Engineer: The target is a BPM/SPOP BACK domain-containing protein from Poaceae: MDRLKAMCEQKLYSSISVQTVAATLALAEQHHCVALKDACLRFLSSRDVRRAVKATRGFKNLETSCPSVVMEFFDMAAPLP

The starting antibody Fv, numbered sequentially along each chain, is: VH: EVKLEESGGGLVQPGGSMKLSCAASGFSSGEYEIDWVRQSPEKGLEWVAEIDKPSNNSAIHYAESVKGRFTVSRDDSKSSVYLQMNSLRAEDTGIYYCSGGYGRYWGQGTLVTVSA VL: QVVLTQSPGIMSASPGEKVTITCSASSSVSTMYWFQQKPGTSPKLWIYSTSLLKSGVPARFRGSGSGTSYSLTISRMEAEDAATYYCQQDGLDTWTFGGGTKLEIK

Backbone model:
């Protein structure tokens, strides 16, 4: 059972992109997938990536469904250790 | 503790040049983005330029009003970001701030006056 | 380029009064930020992402809005809230700020 979960997380991991990252981040937060969440946030390290992601429908959905994660999205400009 | 400190402002004639410095302390080296923002009574707050982390190739963007005249750079060995301003105009007059963390951190500002 | 228009430019409020500051965008934006600035000091980030309060911001502040219409509300004015408030949007290729609203205490 843990193996199937790890395979699903690896699949989502490999598909992280500007178009998918906000939706994947919402799923990771909703299901408490810490490693997947961290991967989404690392992808969001780039200022240009964050700018592009803010224009997606997935980000608009994230703002309404997961407001605490939106704060983390913006914290990527100066992450704490 | 995070601290930003601008310096290098002063009086300059139109057409002149000036270089501003932003000393950044309390960040991990290269783990921060910087925005330059200026403020004047006529225009209020105006974003000028941004520079990303070195891990993101220090990607830079400029406001249209300064493109071609201003250059941003960073030297992480000195924990500093710079704004080189050339071909200065009266409308460039204002207080220049460096800001980090999407406006979570600001310096005190340095005054630039462009006047004949 | 998106133009942000704040209203009113200047206002006064008595202690305990509800305050509303508006920010209109010339075209639809996805989110709005708010900054507070007191005389002789630098701006401070006050509200993230339309409605999220920065750590340390009193709970009497609220941000709201969508599309072209955004607002900052203070449920009960206090003397320390007297400041200038700026809205700001972070678009695809430029940041823009509103002209500011100077909020004074009566």
């Amino acid at each position: 059972m843990d193996r199937l979960k790890a395979m699903c997380e690896q699949k989502l991991y490999s598909s992280i992109s500007v178009q998918t990252v906000a939706a994947t981040l919402a799923l990771a937060e909703q299901h408490h997938c810490v490693a997947l969440k961290d991967a989404c946030l690392r992808f969001l390290s780039s200022r240009d990536v964050r700018r592009a992601v803010k224009a997606t429908r997935g980000f608009k959905n994230l703002e309404t469904s997961c407001p605490s994660v939106v704060m983390e999205f913006f914290d990527m400009a100066a992450p704490l250790p | 503790e995070v601290k930003l400190e601008e310096s290098g402002g002063g009086l300059v004639q139109p057409g002149g040049s000036m270089k501003l410095s932003c000393a950044a302390s309390g960040f991990s080296s290269g783990e921060y983005e910087i925005d330059w923002v200026r403020q004047s009574p006529e225009k209020g707050l105006e974003w000028v330029a941004e520079i990303d982390k070195p891990s993101n190739n220090s990607a830079i963007h400029y406001a249209e009003s300064v493109k071609g005249r201003f250059t941003v750079s960073r030297d992480d060995s000195k924990s500093s970001v710079y704004l080189q301003m050339n071909s200065l105009r009266a409308e460039d007059t204002g207080i220049y701030y460096c800001s980090g963390g999407y406006g979570r951190y600001w310096g005190q500002g340095t005054l630039v006056t462009v006047s004949a | 380029q998106v133009v942000l228009t704040q209203s009113p430019g200047i206002m006064s409020a008595s202690p305990g009064e509800k305050v509303t500051i508006t920010c209109s965008a010339s075209s639809s934006v996805s989110t709005m930020y708010w900054f507070q600035q007191k005389p002789g000091t630098s701006p401070k980030l006050w509200i993230y992402s339309t409605s999220l309060l920065k750590s340390g911001v009193p709970a009497r502040f609220r941000g709201s809005g969508s599309g072209t219409s955004y607002s900052l509300t203070i449920s009960r004015m206090e003397a320390e809230d007297a400041a200038t408030y700026y809205c700001q949007q972070d678009g695809l290729d430029t940041w823009t700020f509103g002209g500011g609203t100077k909020l004074e205490i009566k």

Analyst: Every structure and outcome here comes from a prediction model, not a measurement, and real binding may differ.

Engineer: VH Asn56, in CDR-H2, hydrogen-bonds to the backbone of target Ser45 and rests against Ser46. Would you expect p.Asn56Tyr to destabilise the complex?

Analyst: Yes, likely severely, and no reliable binding mode emerges. A bulky ring probably cannot reproduce the small amide's close approach to the backbone. The starting design remains the incumbent.

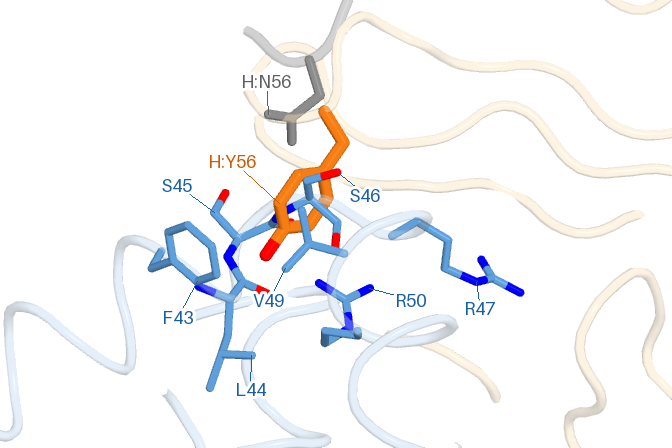
VH p.Asn56Tyr overlaid on the incumbent's pose near Ser45 and Ser46, with the old side chain gray, the new one orange and target residues blue. Dashes in these pictures mark polar contacts in a single prediction; the discussion ignores those that don't recur across predictions.

Engineer: VL Asp90, in CDR-L3, forms a salt bridge with target Lys54. Is binding gained or reduced with p.Asp90Ile?

Analyst: Sharply reduced, the model predicts, and it cannot place this candidate with confidence. Isoleucine presumably leaves the lysine without its charge partner.

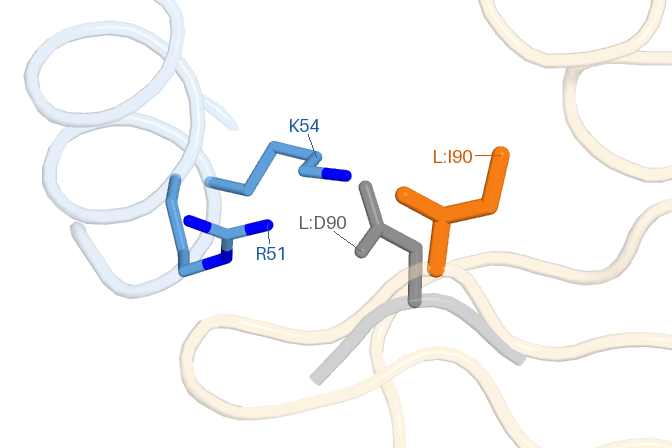
VL p.Asp90Ile overlaid on the incumbent's pose near target Arg51 and Lys54.

Engineer: VH Asp52, in CDR-H2, hydrogen-bonds to the backbone of target Arg47. Does p.Asp52Lys improve binding, or is it a liability?

Analyst: It's a major predicted liability, leaving the pose uncertain. Lysine cannot accept that hydrogen bond, and nearby target arginines probably repel it.

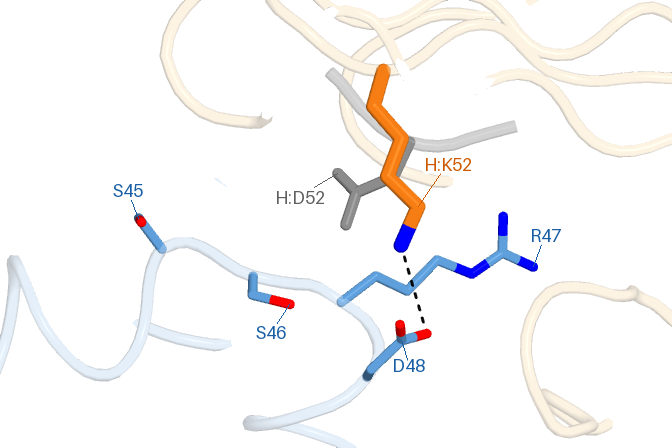
VH p.Asp52Lys with target Ser46, Arg47 and Asp48.

Engineer: VH Glu33, in CDR-H1, forms salt bridges with target Arg47 and Arg50, lies against Arg47 and Ala77, and shares a backbone hydrogen bond with Ala77. Would p.Glu33Gln destabilise the complex?

Analyst: Yes, it is likely much less stable, with no dependable pose. Glutamine keeps nearly the same shape, so the negative charge appears to be what matters.

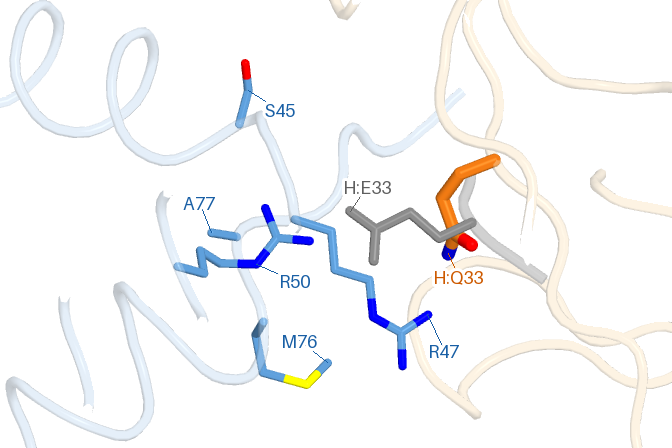
VH p.Glu33Gln with target Arg47, Arg50 and Ala77.

Engineer: Take VH p.Glu33Lys/p.Ala59Phe/p.Gly101Tyr/p.Arg104Glu. Glu33 pairs with those two arginines, Ala59 grazes target Asp48, Gly101 brushes Ala77 and Ala78, and Arg104 pairs with Asp75. Is binding gained or reduced?

Analyst: Greatly reduced in the prediction, with no trustworthy arrangement. Two charge reversals could turn attraction into repulsion, and two new rings could crowd the site, but their effects cannot be separated.

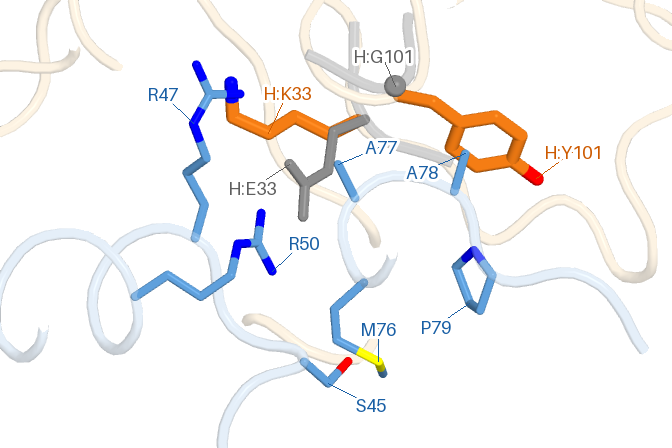
VH p.Glu33Lys/p.Gly101Tyr overlaid on the incumbent's pose near target Arg47, Arg50, Ala77 and Ala78.

Engineer: Consider VH p.Asp35Thr/p.Asn56Val/p.Arg104His with VL p.Ser49Arg. VH Asp35 pairs with target Arg47, Asn56 bonds to Ser45, and Arg104 pairs with Asp75. VL Ser49 hydrogen-bonds to target Glu63 and touches Phe74. Improvement or liability?

Analyst: A serious predicted liability, and the binding mode is unresolved. Giving up several polar contacts together may be too costly, though no one change can be blamed. The incumbent is still the starting design.

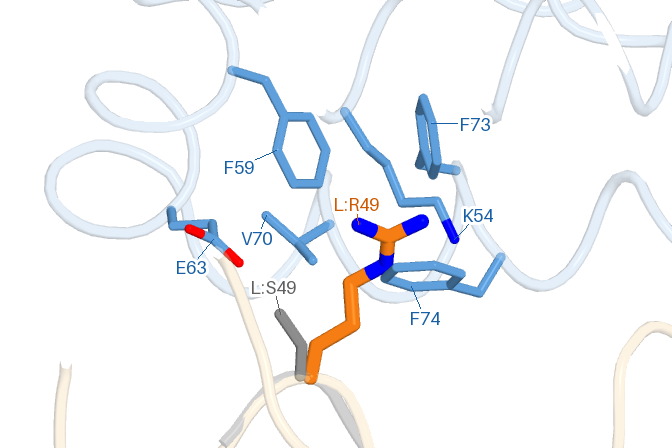
VL p.Ser49Arg overlaid on the incumbent's pose near target Lys54, Glu63 and Phe74.

Engineer: VH Tyr102, in CDR-H3, hydrogen-bonds to target Arg50 and nestles against Arg50, Phe74 and Ala77. Would you expect p.Tyr102Asn to destabilise the complex?

Analyst: No, the complex is likely stabilised, and this candidate becomes the incumbent. Asparagine only skims target Arg47, Phe74 and Ala77, so the contacts don't explain the gain. Perhaps the ring fitted awkwardly.

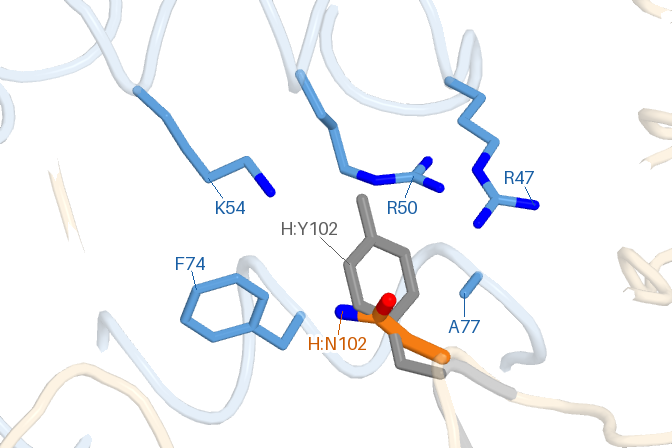
VH p.Tyr102Asn with target Arg47, Arg50, Phe74 and Ala77.

Engineer: VL Trp95, in CDR-L3, makes only glancing contact with target Arg47 and Arg51. Is binding gained or reduced with p.Trp95Ile?

Analyst: Gained, by prediction, so the change joins VH Asn102 in the incumbent. Isoleucine touches the same arginines just as lightly. A smaller hydrophobic side chain may let neighbouring residues settle better.

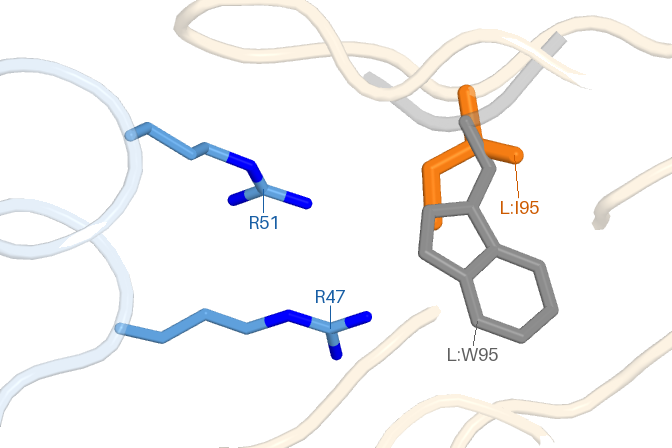
VL p.Trp95Ile with target Arg47 and Arg51.

Engineer: With VL Ile95 now skimming those arginines, does p.Ile95Glu improve binding, or is it a liability?

Analyst: It's a predicted liability, so isoleucine stays. That is despite a new salt bridge to target Arg47, and despite VH Asn102 gaining a hydrogen bond to the Phe74 backbone and contact with Ala77. VH Glu33, Asp35 and Glu50 already engage Arg47, so another acid may cost more in repulsion and lost hydration than it returns.

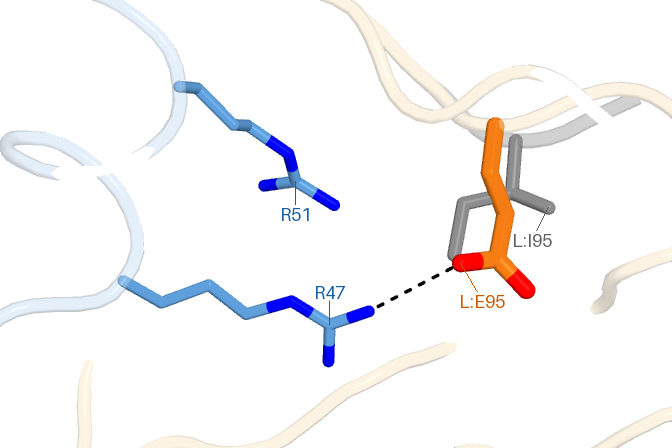
VL p.Ile95Glu with target Arg47 and Arg51.

Engineer: Take VH p.Glu33Ile/p.Glu50Tyr with VL p.Asp90Gln/p.Leu92Asp. VH Glu33 pairs with target Arg47 and Arg50, and Glu50 with Arg47 and Arg51. VL Asp90 now pairs with Arg51 and Lys54, while Leu92 leans on Arg51. Would these destabilise the complex?

Analyst: Yes, likely by a wide margin, and no convincing pose remains. Stripping acids from the basic patch is a plausible cause, although the changes are only seen together.

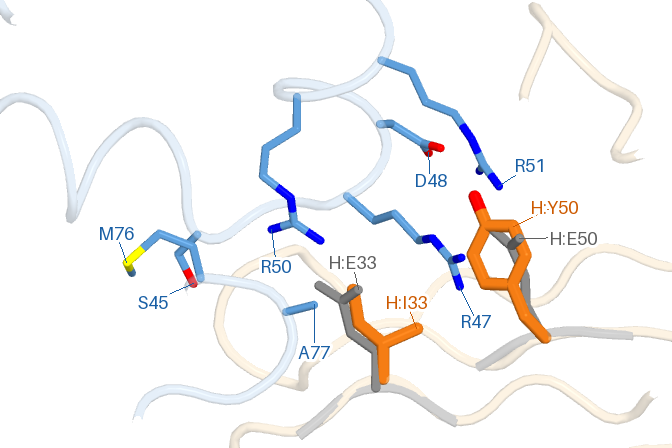
VH p.Glu33Ile/p.Glu50Tyr overlaid on the incumbent's pose near target Arg47, Arg50 and Arg51.

Engineer: VL Asp90 bridges target Arg51 and Lys54. Is binding gained or reduced with p.Asp90Glu alone?

Analyst: Neither; predicted binding is about unchanged, and the incumbent keeps aspartate. Glutamate preserves both salt bridges and also reaches Arg47. Given the isoleucine result, charge seems to matter here more than length.

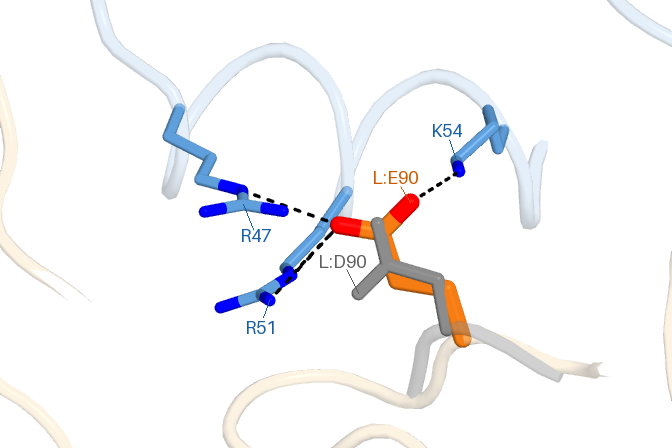
VL p.Asp90Glu with target Arg47, Arg51 and Lys54.

Engineer: Consider VH p.Tyr32Ile/p.Glu33Tyr/p.Gly101Tyr with VL p.Asp90Leu. VH Tyr32 rests on target Ala78, Gly101 brushes Ala77 and Ala78, and both acids hold their salt bridges to the basic patch. Improvement or liability?

Analyst: A large predicted liability, without a credible pose. Removing either acid was damaging alone, which probably accounts for this and leaves the effects at VH 32 and 101 unknown.

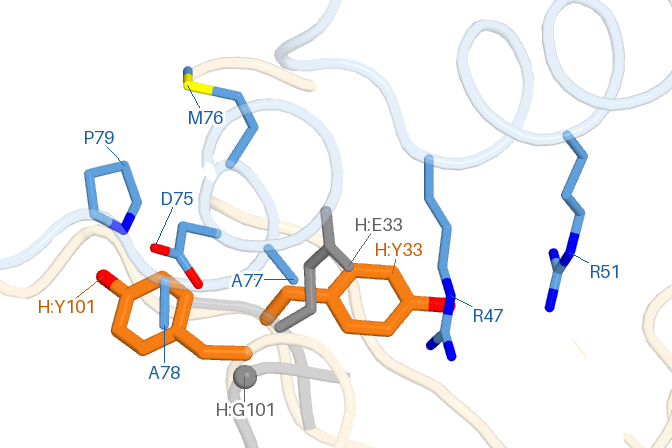
VH p.Glu33Tyr/p.Gly101Tyr overlaid on the incumbent's pose near target Arg47, Ala77 and Ala78.

Engineer: VL Tyr33, in CDR-L1, hydrogen-bonds to target Lys54 and sits against Phe74. Would you expect p.Tyr33Leu to destabilise the complex?

Analyst: No, stability likely stays about the same, and the incumbent stands. Leucine makes no consistent target contact, and VL Thr31 loses its bond to Glu63. However, VL Ser30 now meets Lys54, and VH Asn102 engages Ala77 and the Phe74 backbone, which may compensate.

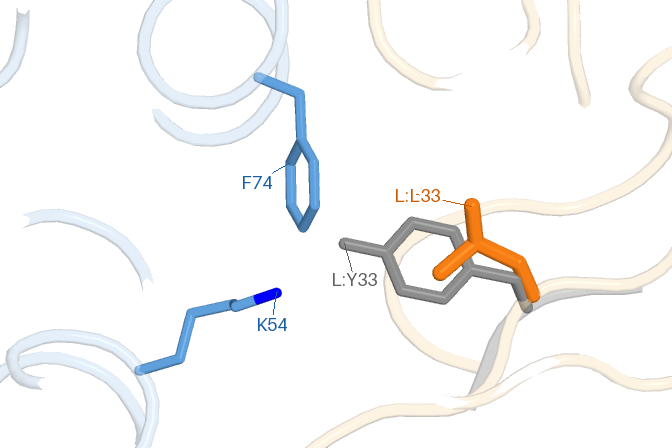
VL p.Tyr33Leu with target Lys54 and Phe74.

Engineer: Take VH p.Ser28Asn/p.Ala59Leu/p.Asn102Glu with VL p.Ile95Val. All touch the target lightly: VH Ser28 at Pro79 and Pro81, Ala59 at Asp48, Asn102 at Arg47, Phe74 and Ala77, and VL Ile95 at Arg47 and Arg51. Is binding gained or reduced?

Analyst: Gained, the model predicts, and all four changes enter the incumbent. VH Asn28 hydrogen-bonds to the backbone of target Pro79 and lies against Pro81. VH Glu102 pairs with Arg50 and contacts Ala77, though VH Glu33 loses its salt bridge to Arg47. VH Leu59 and VL Val95 remain peripheral. The new polar contacts may explain the gain, but none is isolated.

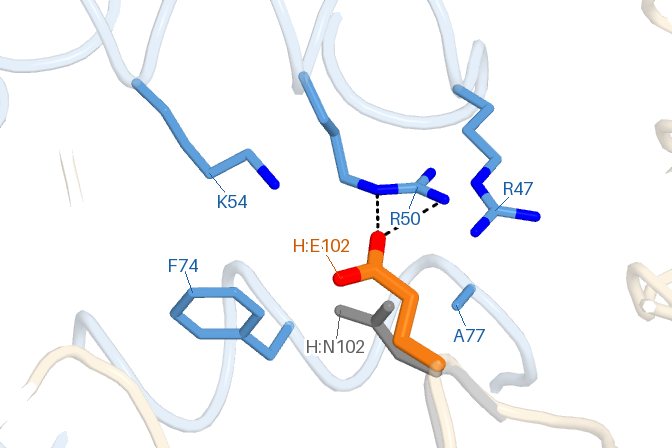
VH p.Asn102Glu with target Arg47, Arg50, Phe74 and Ala77.

Engineer: VH Lys53, in CDR-H2, hydrogen-bonds to the backbones of target Ser45 and Met76, close to the like charge of Arg50. Does p.Lys53Met improve binding, or is it a liability?

Analyst: It's a predicted liability, so lysine stays. Methionine contacts target Pro79 but cannot make those bonds. VH Asn28 and Glu33 lose their bonds to the Pro79 and Ala77 backbones, and VH Tyr32 leaves Ala78. Added contacts from VH Asn28 to Leu80, Glu33 to Arg47 and Glu102 to Lys54 apparently don't compensate. Lysine probably helps hold the target's C-terminal stretch in place.

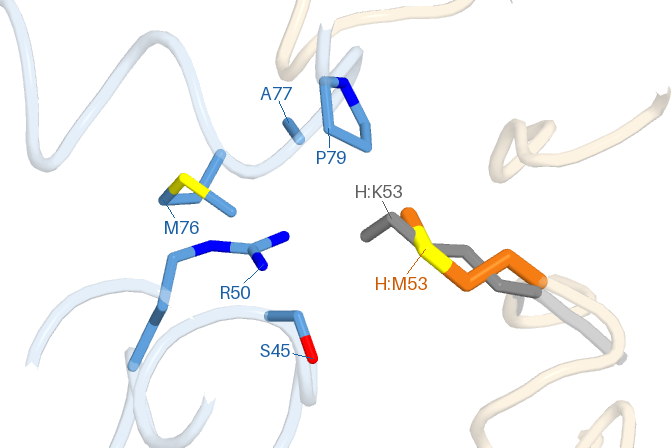
VH p.Lys53Met with target Ser45, Arg50, Met76 and Pro79.

Engineer: Which design is best overall?

Analyst: The incumbent, which differs from the start by VH p.Ser28Asn/p.Ala59Leu/p.Tyr102Glu and VL p.Trp95Val. It is predicted to bind far better, with a confidently modelled interface: VH: EVKLEESGGGLVQPGGSMKLSCAASGFNSGEYEIDWVRQSPEKGLEWVAEIDKPSNNSLIHYAESVKGRFTVSRDDSKSSVYLQMNSLRAEDTGIYYCSGGEGRYWGQGTLVTVSA VL: QVVLTQSPGIMSASPGEKVTITCSASSSVSTMYWFQQKPGTSPKLWIYSTSLLKSGVPARFRGSGSGTSYSLTISRMEAEDAATYYCQQDGLDTVTFGGGTKLEIK

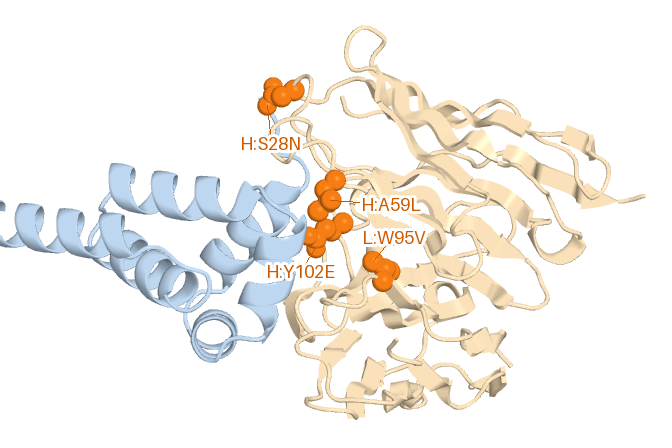
The whole final complex, with the target pale blue, the binder pale orange and side chains that differ from the start as orange spheres.

Engineer: What does this target want from a binder?

Analyst: The predictions favor acids facing target Arg47, Arg50, Arg51 and Lys54. The evidence is clearest for glutamate at VH 33 and either acid at VL 90, with VH Asp35, Glu50 and Glu102 completing the network. They also favor polar side chains that bond to the target's backbone: VH Asp52, Lys53 and Asn56, and possibly Asn28. VH Arg104 pairs with target Asp75, while VL Tyr48 and Leu52 cover the hydrophobic surface from Pro67 to Phe74, though none of these is tested alone.

A modest hydrophobic side chain suits VL 95, and VH 102 does better with something smaller than tyrosine. Avoid neutralising or reversing the central acids, putting tyrosine at VH 56, or trading VH Lys53 for a nonpolar residue. Adding still more acid around Arg47 brings no predicted benefit, even when it makes another salt bridge.